The target was acylphosphatase from Alphaproteobacteria.

Target sequence: MSVRVIVRGHVQGVGFRAWTAATARSYQLSGWVRNRSDGTVEAIFHGDKDDVSAMLEACEDGPLAARVQAIDTETIDSGQIEPGFRQKPTLMTA

Starting nanobody, numbered sequentially along the chain: DVQLVESGGGLVQPGGSLRLSCAASESIDGIHIMAWYRQGPGEQRELVAVIFRGGRQYYADSVKGRFTISRDNAKNMVYLLMSNLRPEDTAVYYCNRLNREPWGQGTQVTVSS

The two are predicted to dock like this:
Amino acid sequence: MSVRVIVRGHVQGVGFRAWTAATARSYQLSGWVRNRSDGTVEAIFHGDKDDVSAMLEACEDGPLAARVQAIDTETIDSGQIEPGFRQKPTLMTA
Amino acid sequence: DVQLVESGGGLVQPGGSLRLSCAASESIDGIHIMAWYRQGPGEQRELVAVIFRGGRQYYADSVKGRFTISRDNAKNMVYLLMSNLRPEDTAVYYCNRLNREPWGQGTQVTVSS
């Protein structure tokens, strides 16, 4: 199962990306996480359906300093998602 | 800031049972996620079980059907009931709010004949 996630709220500058990577690896998920210049955090989670679901629930909480207000989730085709979980550079949005 | 203290570890025979306890310094009613991790000799810390505020549970494949996580909000306690223990379950077990610093000292579980 593969999902794209957009996390909205006070979620940048609070360790969200590092927390996401560590937690996704704990669930043995593949994918990546990055900041977007619009203030959101974007992630891809790929793996077992139950593990992805658990990761999505964890994102509602996030790291201690985060304040998650909304999470937009979209199921996607897995495509070519490399094994492992990475942090990517900030996406500059227009 | 909530302090978490693990206890209940010990030496058990293969096939045995143990209940680990996690005592919180403050109310856990408002804590969405509580988890157990373990770390074997020379290995990385791995997720074992999670319990969410609504009572949903998650288990790593290696422990499904043998371990049960629970929480008692009235006592500010989280438990890990381990049954049918195997030598590969030997590890230091940690209670955490899901990858949040700091980590406690853990409690040692040793499964050996």
């Amino acid at each position: 199962m593969s999902v794209r996630v957009i996390v909205r709220g006070h979620v940048q500058g609070v360790g969200f990306r590092a927390w996401t990577a560590a937690t996704a690896r704990s669930y043995q998920l593949s994918g990546w996480v990055r900041n977007r210049s619009d203030g959101t955090v974007e992630a891809i989670f790929h793996g077992d359906k139950d593990d992805v679901s658990a990761m999505l629930e964890a994102c509602e909480d996030g790291p201690l300093a985060a304040r998650v207000q909304a999470i937009d989730t979209e199921t996607i085709d897995s495509g070519q998602i490399e094994p492992g979980f990475r942090q990517k550079p900030t996406l500059m949005t227009a | 800031d909530v302090q978490l203290v693990e206890s209940g570890g010990g030496l058990v025979q293969p096939g045995g049972s143990l209940r680990l306890s996690c005592a919180a310094s403050e109310s856990i009613d408002g804590i969405h996620i509580m988890a157990w991790y373990r770390q074997g000799p020379g290995e990385q810390r791995e997720l074992v079980a999670v319990i969410f505020r609504g009572g949903r549970q998650y288990y790593a494949d290696s422990v499904k059907g043998r371990f049960t996580i629970s929480r008692d909000n009235a006592k500010n306690m989280v438990y890990l009931l381990m049954s049918n223990l195997r030598p590969e379950d030997t590890a230091v077990y940690y209670c955490n709010r899901l990858n949040r610093e700091p980590w406690g000292q853990g409690t040692q579980v040793t499964v050996s004949s």

All structures and changes in binding reported here were computed, and none was measured.

Y58R left the nanobody a weaker predicted binder. In CDR2, Y58 had rested against target Y27, D51 and A54 and hydrogen-bonded to D51. With arginine, the complex could not be modelled reliably. A positive charge near an aspartate was apparently no replacement for the ring, and the starting design remained the current lead.

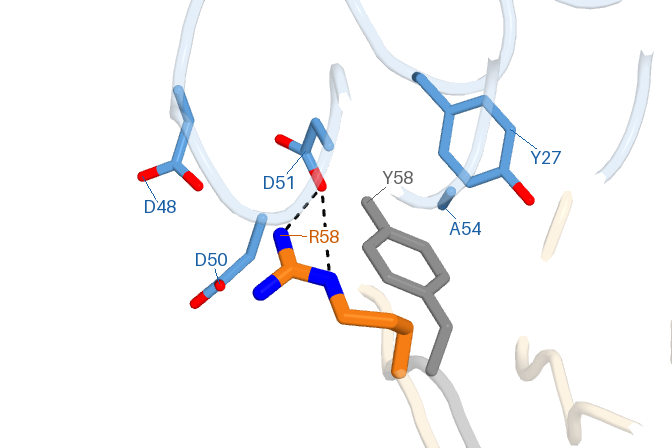
Y58R near target Y27, D51 and A54, with the old side chain in gray, the new one in orange and target residues in blue. Only one of the repeated predictions is pictured each time, with dashes for its possible hydrogen bonds; the discussion ignores those that don't recur across predictions.

Under R100N, predicted binding was far better. The CDR3 arginine had formed a salt bridge with target D61, hydrogen-bonded to the G62 backbone and lain against P63 and L64. Asparagine instead touched L64 and bonded to its backbone, while binder R97 also reached L64 and binder R56 gained a bond to the target S53 backbone. A short polar side chain probably fitted this target loop better, even without the salt bridge. This variant became the current lead.

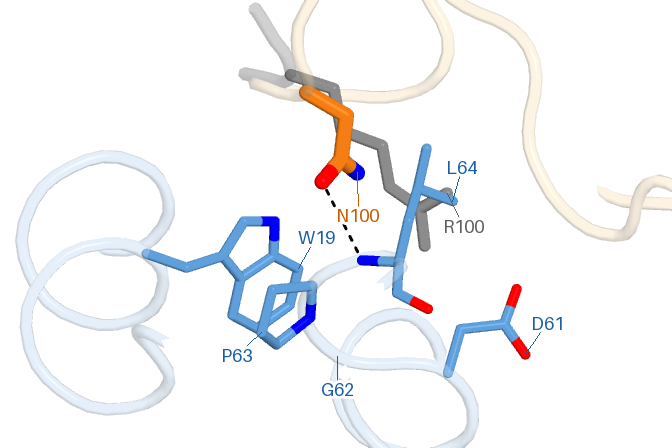
R100N beside target D61, G62, P63 and L64.

Once I33D was introduced, the nanobody was predicted to bind much more loosely. In CDR1, I33 had sat against target A58 and D61. Aspartate placed a negative charge next to D61, and neighbouring binder H32 lost its hold on that residue. Repulsion was the likely cause, and I33 stayed.

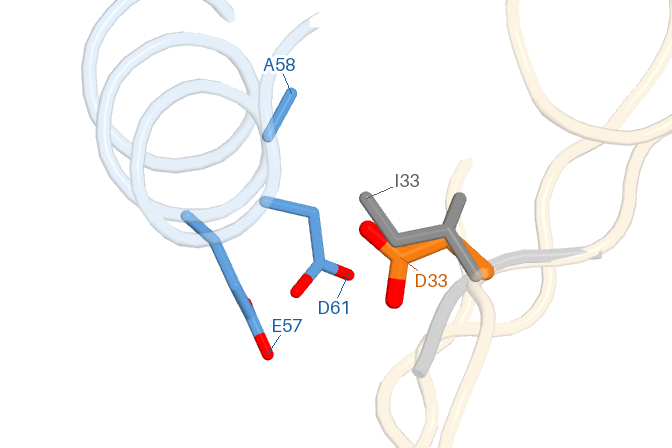
I33D near target A58 and D61.

With I33E in place, the binder fell far short of the current lead in predicted binding. The longer acid also left like charges close together at target D61. CDR3 lost backbone hydrogen bonds with target W19 and L64, although binder N99 gained contact with T23. Extra length did not seem to relieve the repulsion, and the substitution was set aside.

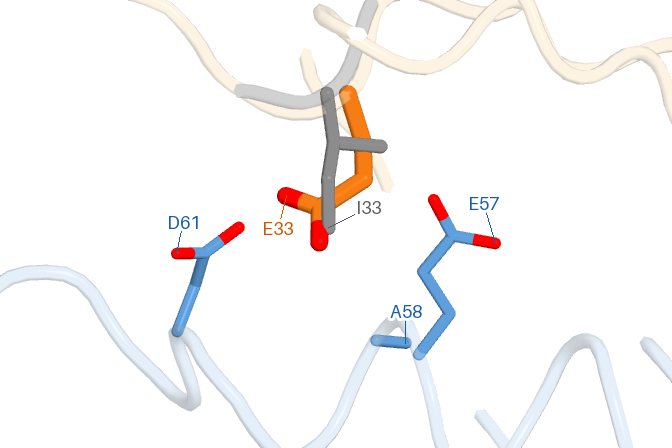
I33E near target E57, A58 and D61.

Against the target, the I33N form was predicted to perform far better than the current lead. Asparagine traded isoleucine's packing for a hydrogen bond to target D61, and binder R53 formed a salt bridge with D61 as H32 let go of it. Binder L98 shifted from target T23 to A58. Asparagine is about the size of aspartate but is neutral and donates hydrogen bonds, which plausibly explained their opposite outcomes. The current lead now carried I33N and R100N.

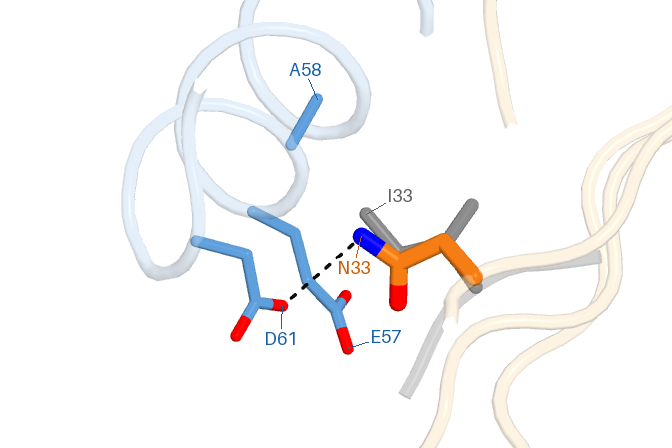
I33N near target A58 and D61.

The variant combining D29I and N100R was dropped, with much worse predicted binding. CDR1 position 29 had no lasting target contact as either residue. The restored arginine bonded to the backbone of target D61 and G62 in place of L64, and binder R56 stopped packing against target E57. The earlier result at position 100 made the reversion the likelier cause, though this variant did not separate the substitutions.

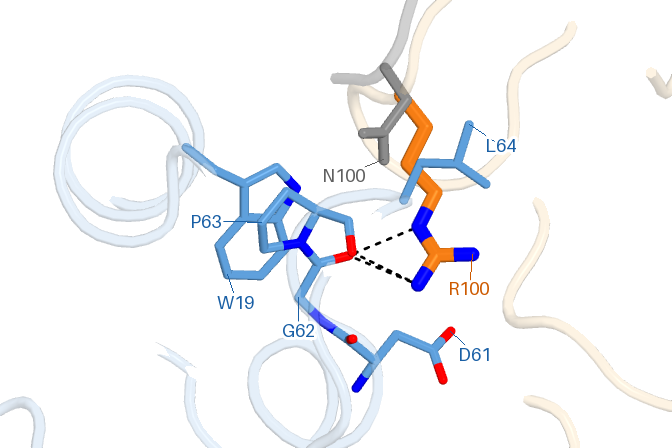
N100R beside target D61, G62, P63 and L64.

L98F made the nanobody a much weaker predicted binder. In CDR3, L98 had touched target A58 and hydrogen-bonded through its own backbone to W19. Phenylalanine kept both interactions and spread onto W19, T23 and Y27. These contacts did not explain the loss, although the ring may have been too bulky for the space between the target helices. Leucine was retained.

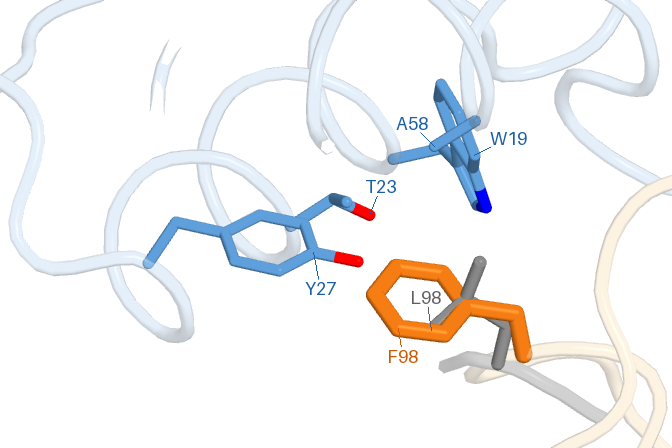
L98F among target W19, T23, Y27 and A58.

Under F52N, computed binding was far worse. The CDR2 phenylalanine had covered target A54, E57 and A58 along a helix. Asparagine offered only a hydrogen bond to E57, and the salt bridge from binder R53 to target D61 disappeared. Small alanines leave a flat, nonpolar patch that probably suited a ring better than an amide. The current lead was unchanged.

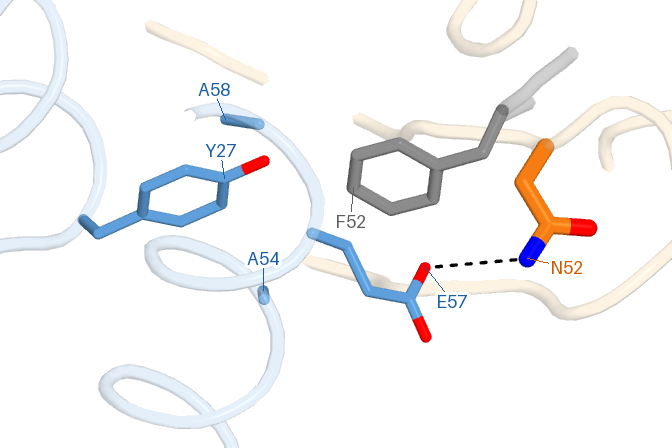
F52N over target A54, E57 and A58.

Once R53K was made, the nanobody was predicted to bind about as before. Like arginine, lysine at this CDR2 position lay against target D61 and formed a salt bridge with it. Either long, positive side chain seemed to serve, and with nothing gained, R53 stayed.

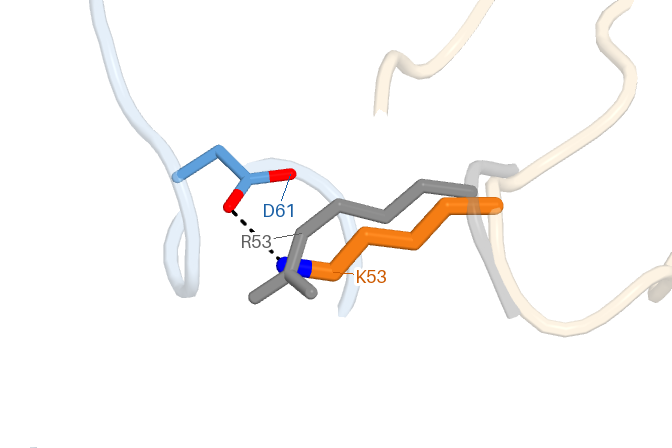
R53K beside target D61.

With R97K and N100A in place, predicted binding fell well below that of the current lead. In CDR3, R97 had rested on target L64, which lysine only grazed. Alanine lost the contacts of N100 with target P63 and L64, including the backbone hydrogen bond. A looser grip on this loop was the probable cause, but the share of each substitution was unknown. Neither was kept.

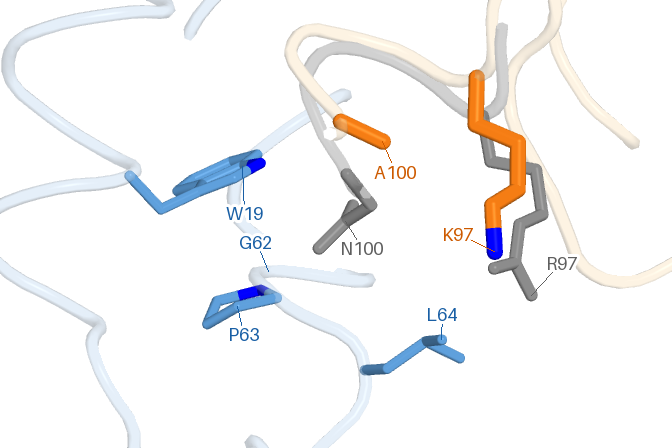
R97K and N100A near target P63 and L64.

The N33Y form performed far worse than the current lead in the predictions. Tyrosine lay against target A58 and D61 and bonded to the G62 backbone, but lacked asparagine's hydrogen bond to D61. Binder R53 also lost its salt bridge to D61, and binder F52 came away from A58. The large ring may have crowded out its neighbours, and N33 was retained.

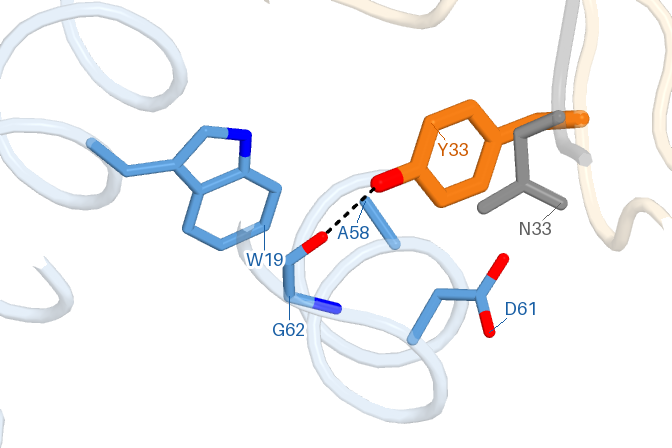
N33Y near target A58, D61 and G62.

The F52V variant was discarded, as its predicted binding was much worse. Valine touched target E57 but no longer reached A54 or A58. Binder N33 picked up hydrogen bonds involving the backbone, while the bridge from binder R53 to target D61 broke. Nonpolar character alone was apparently insufficient here without the breadth of phenylalanine.

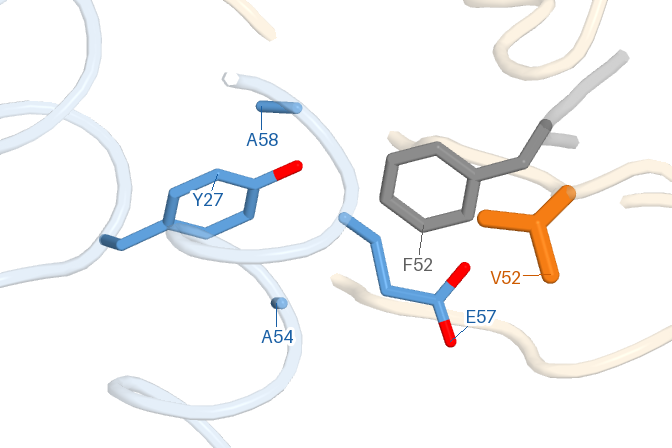
F52V over target A54, E57 and A58.

Y58L together with N100D left a far weaker predicted binder, with no trustworthy placement on the target. Leucine could not supply tyrosine's hydrogen bond to target D51, and aspartate put a negative charge at a position that had once reached target D61. Either could have contributed, but there were no dependable contacts to judge by. Both were set aside.

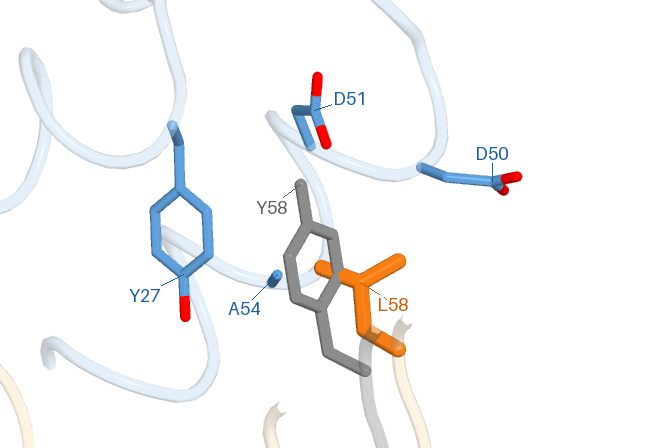
Y58L near target Y27, D51 and A54.

Under Y58N, modelled binding was much worse. Asparagine still touched target A54 but lost the packing against Y27 and D51 and the hydrogen bond to D51. Binder R56 also slipped off A54. Together with the other substitutions here, this suggested that the site needed both tyrosine's ring and the reach of its hydroxyl. Y58 stayed.

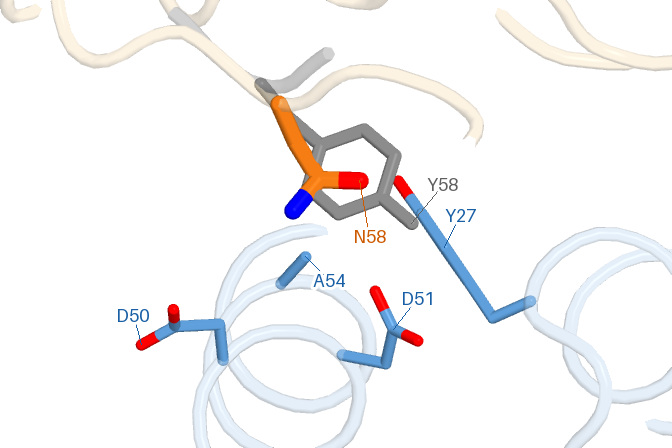
Y58N near target Y27, D51 and A54.

Once N33K and F52K were combined, the nanobody was predicted to bind far more loosely, and its position on the target became uncertain. The pair replaced both the amide that bonded to target D61 and the ring that covered A54, E57 and A58. Matching the charge of this acidic helix was apparently not enough, and the current lead stood.

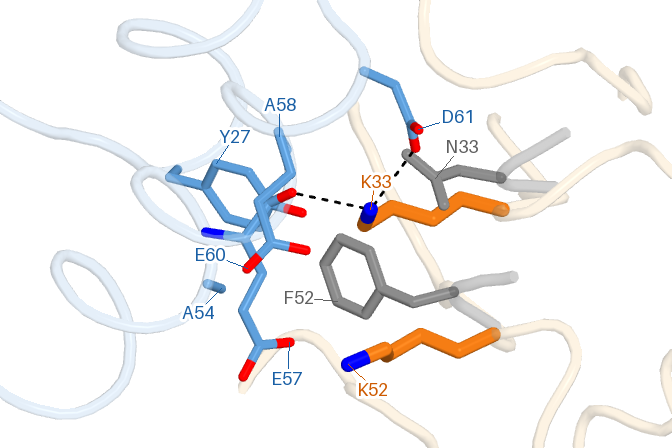
N33K and F52K near target A54, E57, A58 and D61.

With F52K alone, the binder lagged far behind the current lead in predicted binding. Lysine packed against target E57 and formed a salt bridge with it, but left A54 and A58 uncovered. As with asparagine and valine here, binder R53 lost its bridge to target D61 and binder R56 lost its bond to the S53 backbone. The ring therefore seemed to support the surrounding CDR2 contacts as well as its own, and F52 was kept.

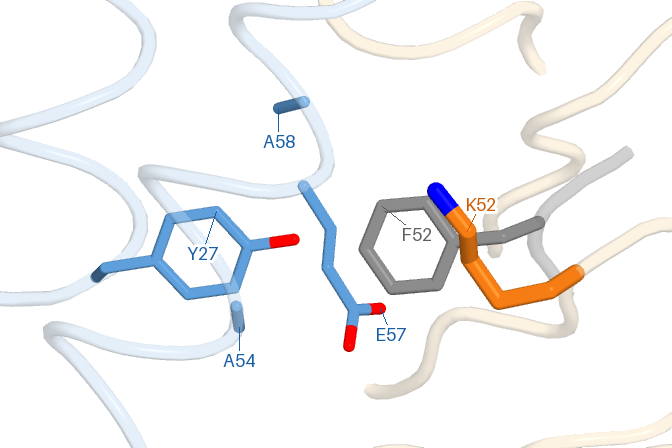
F52K over target A54, E57 and A58.

Against the target, the N99T form was predicted to do much worse than the current lead. In CDR3, N99 had hydrogen-bonded to target T23 and S26. Threonine lost these bonds and only brushed W19 and L64. Binder L98 also left target A58, and binder N100 lost its bond to the L64 backbone. The shorter, branched side chain probably could not reach the target hydroxyls, unsettling its neighbours. N99 was retained.

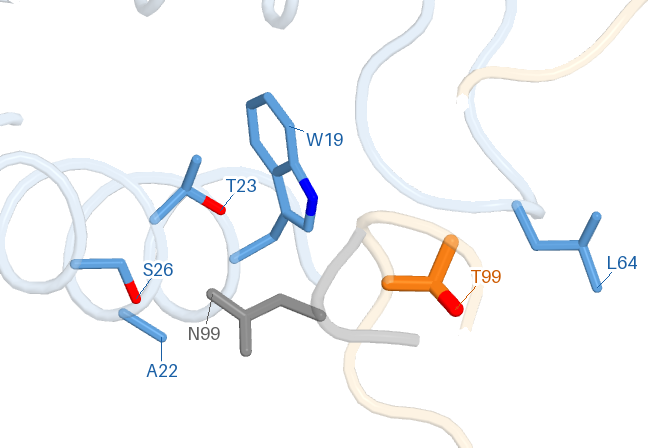
N99T near target W19, T23, S26 and L64.

The variant carrying D29I and G54R was a keeper, with better predicted binding. Position 29 again stayed clear of the target. In CDR2, G54 had made no stable contact, whereas arginine reached target E60 and formed a salt bridge. Binder R53 kept its bridge to target D61, though it no longer packed there. The new charge pair was a plausible source of the gain, but neither substitution was tested alone, and both were carried forward.

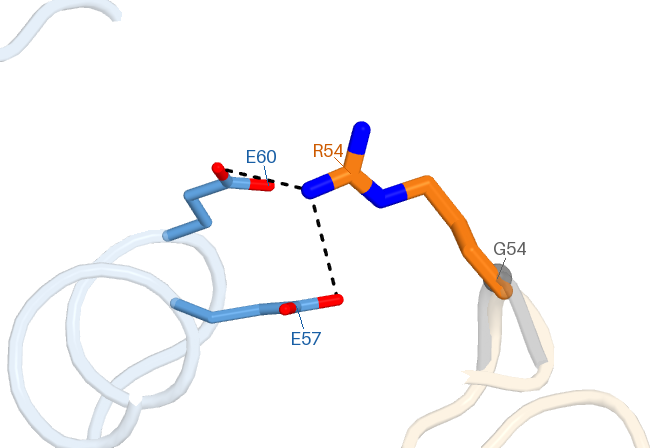
G54R near target E57 and E60.

That variant was the best overall. It carried D29I, I33N, G54R and R100N, had a confidently modelled interface, and was predicted to bind far better than the starting nanobody.

Final sequence: DVQLVESGGGLVQPGGSLRLSCAASESIIGIHNMAWYRQGPGEQRELVAVIFRRGRQYYADSVKGRFTISRDNAKNMVYLLMSNLRPEDTAVYYCNRLNNEPWGQGTQVTVSS

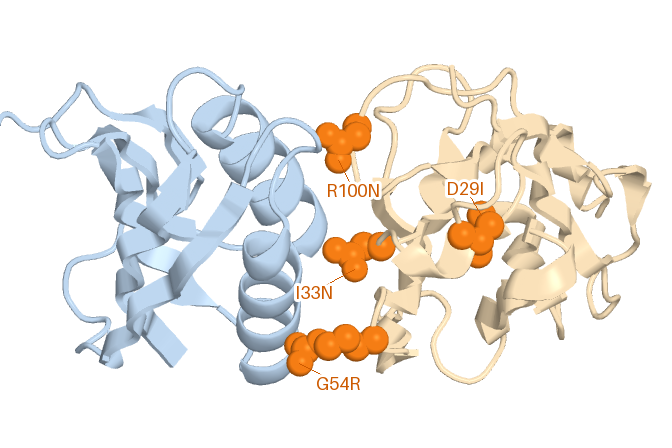
The whole final complex, with the target in pale blue, the binder in pale orange and the side chains that differ from the start as orange spheres.

The predictions favored a binder with an aromatic core on the target's helices. Binder F52 covered target A54, E57 and A58, and binder Y58 lay against Y27, D51 and A54 while hydrogen-bonding to D51. Framework L47 added packing on target S26 and Y27. Around this core, long positive side chains met the target's acids: binder R56 with E57, arginine or lysine at 53 with D61, and R54 with E60, although the benefit of R54 was not separated from D29I.

Elsewhere, the predictions favored compact, neutral side chains. Asparagine was preferred at binder position 33 for target D61, at 100 for the L64 backbone, and at 99, where it had bonded to T23 and S26, though those bonds were not evident in the final model. Leucine was preferred to phenylalanine at 98. The results argued against acids at 33, larger rings at 33 or 98, and giving up the ring at 52 or 58, even for a residue that offered a new hydrogen bond or salt bridge.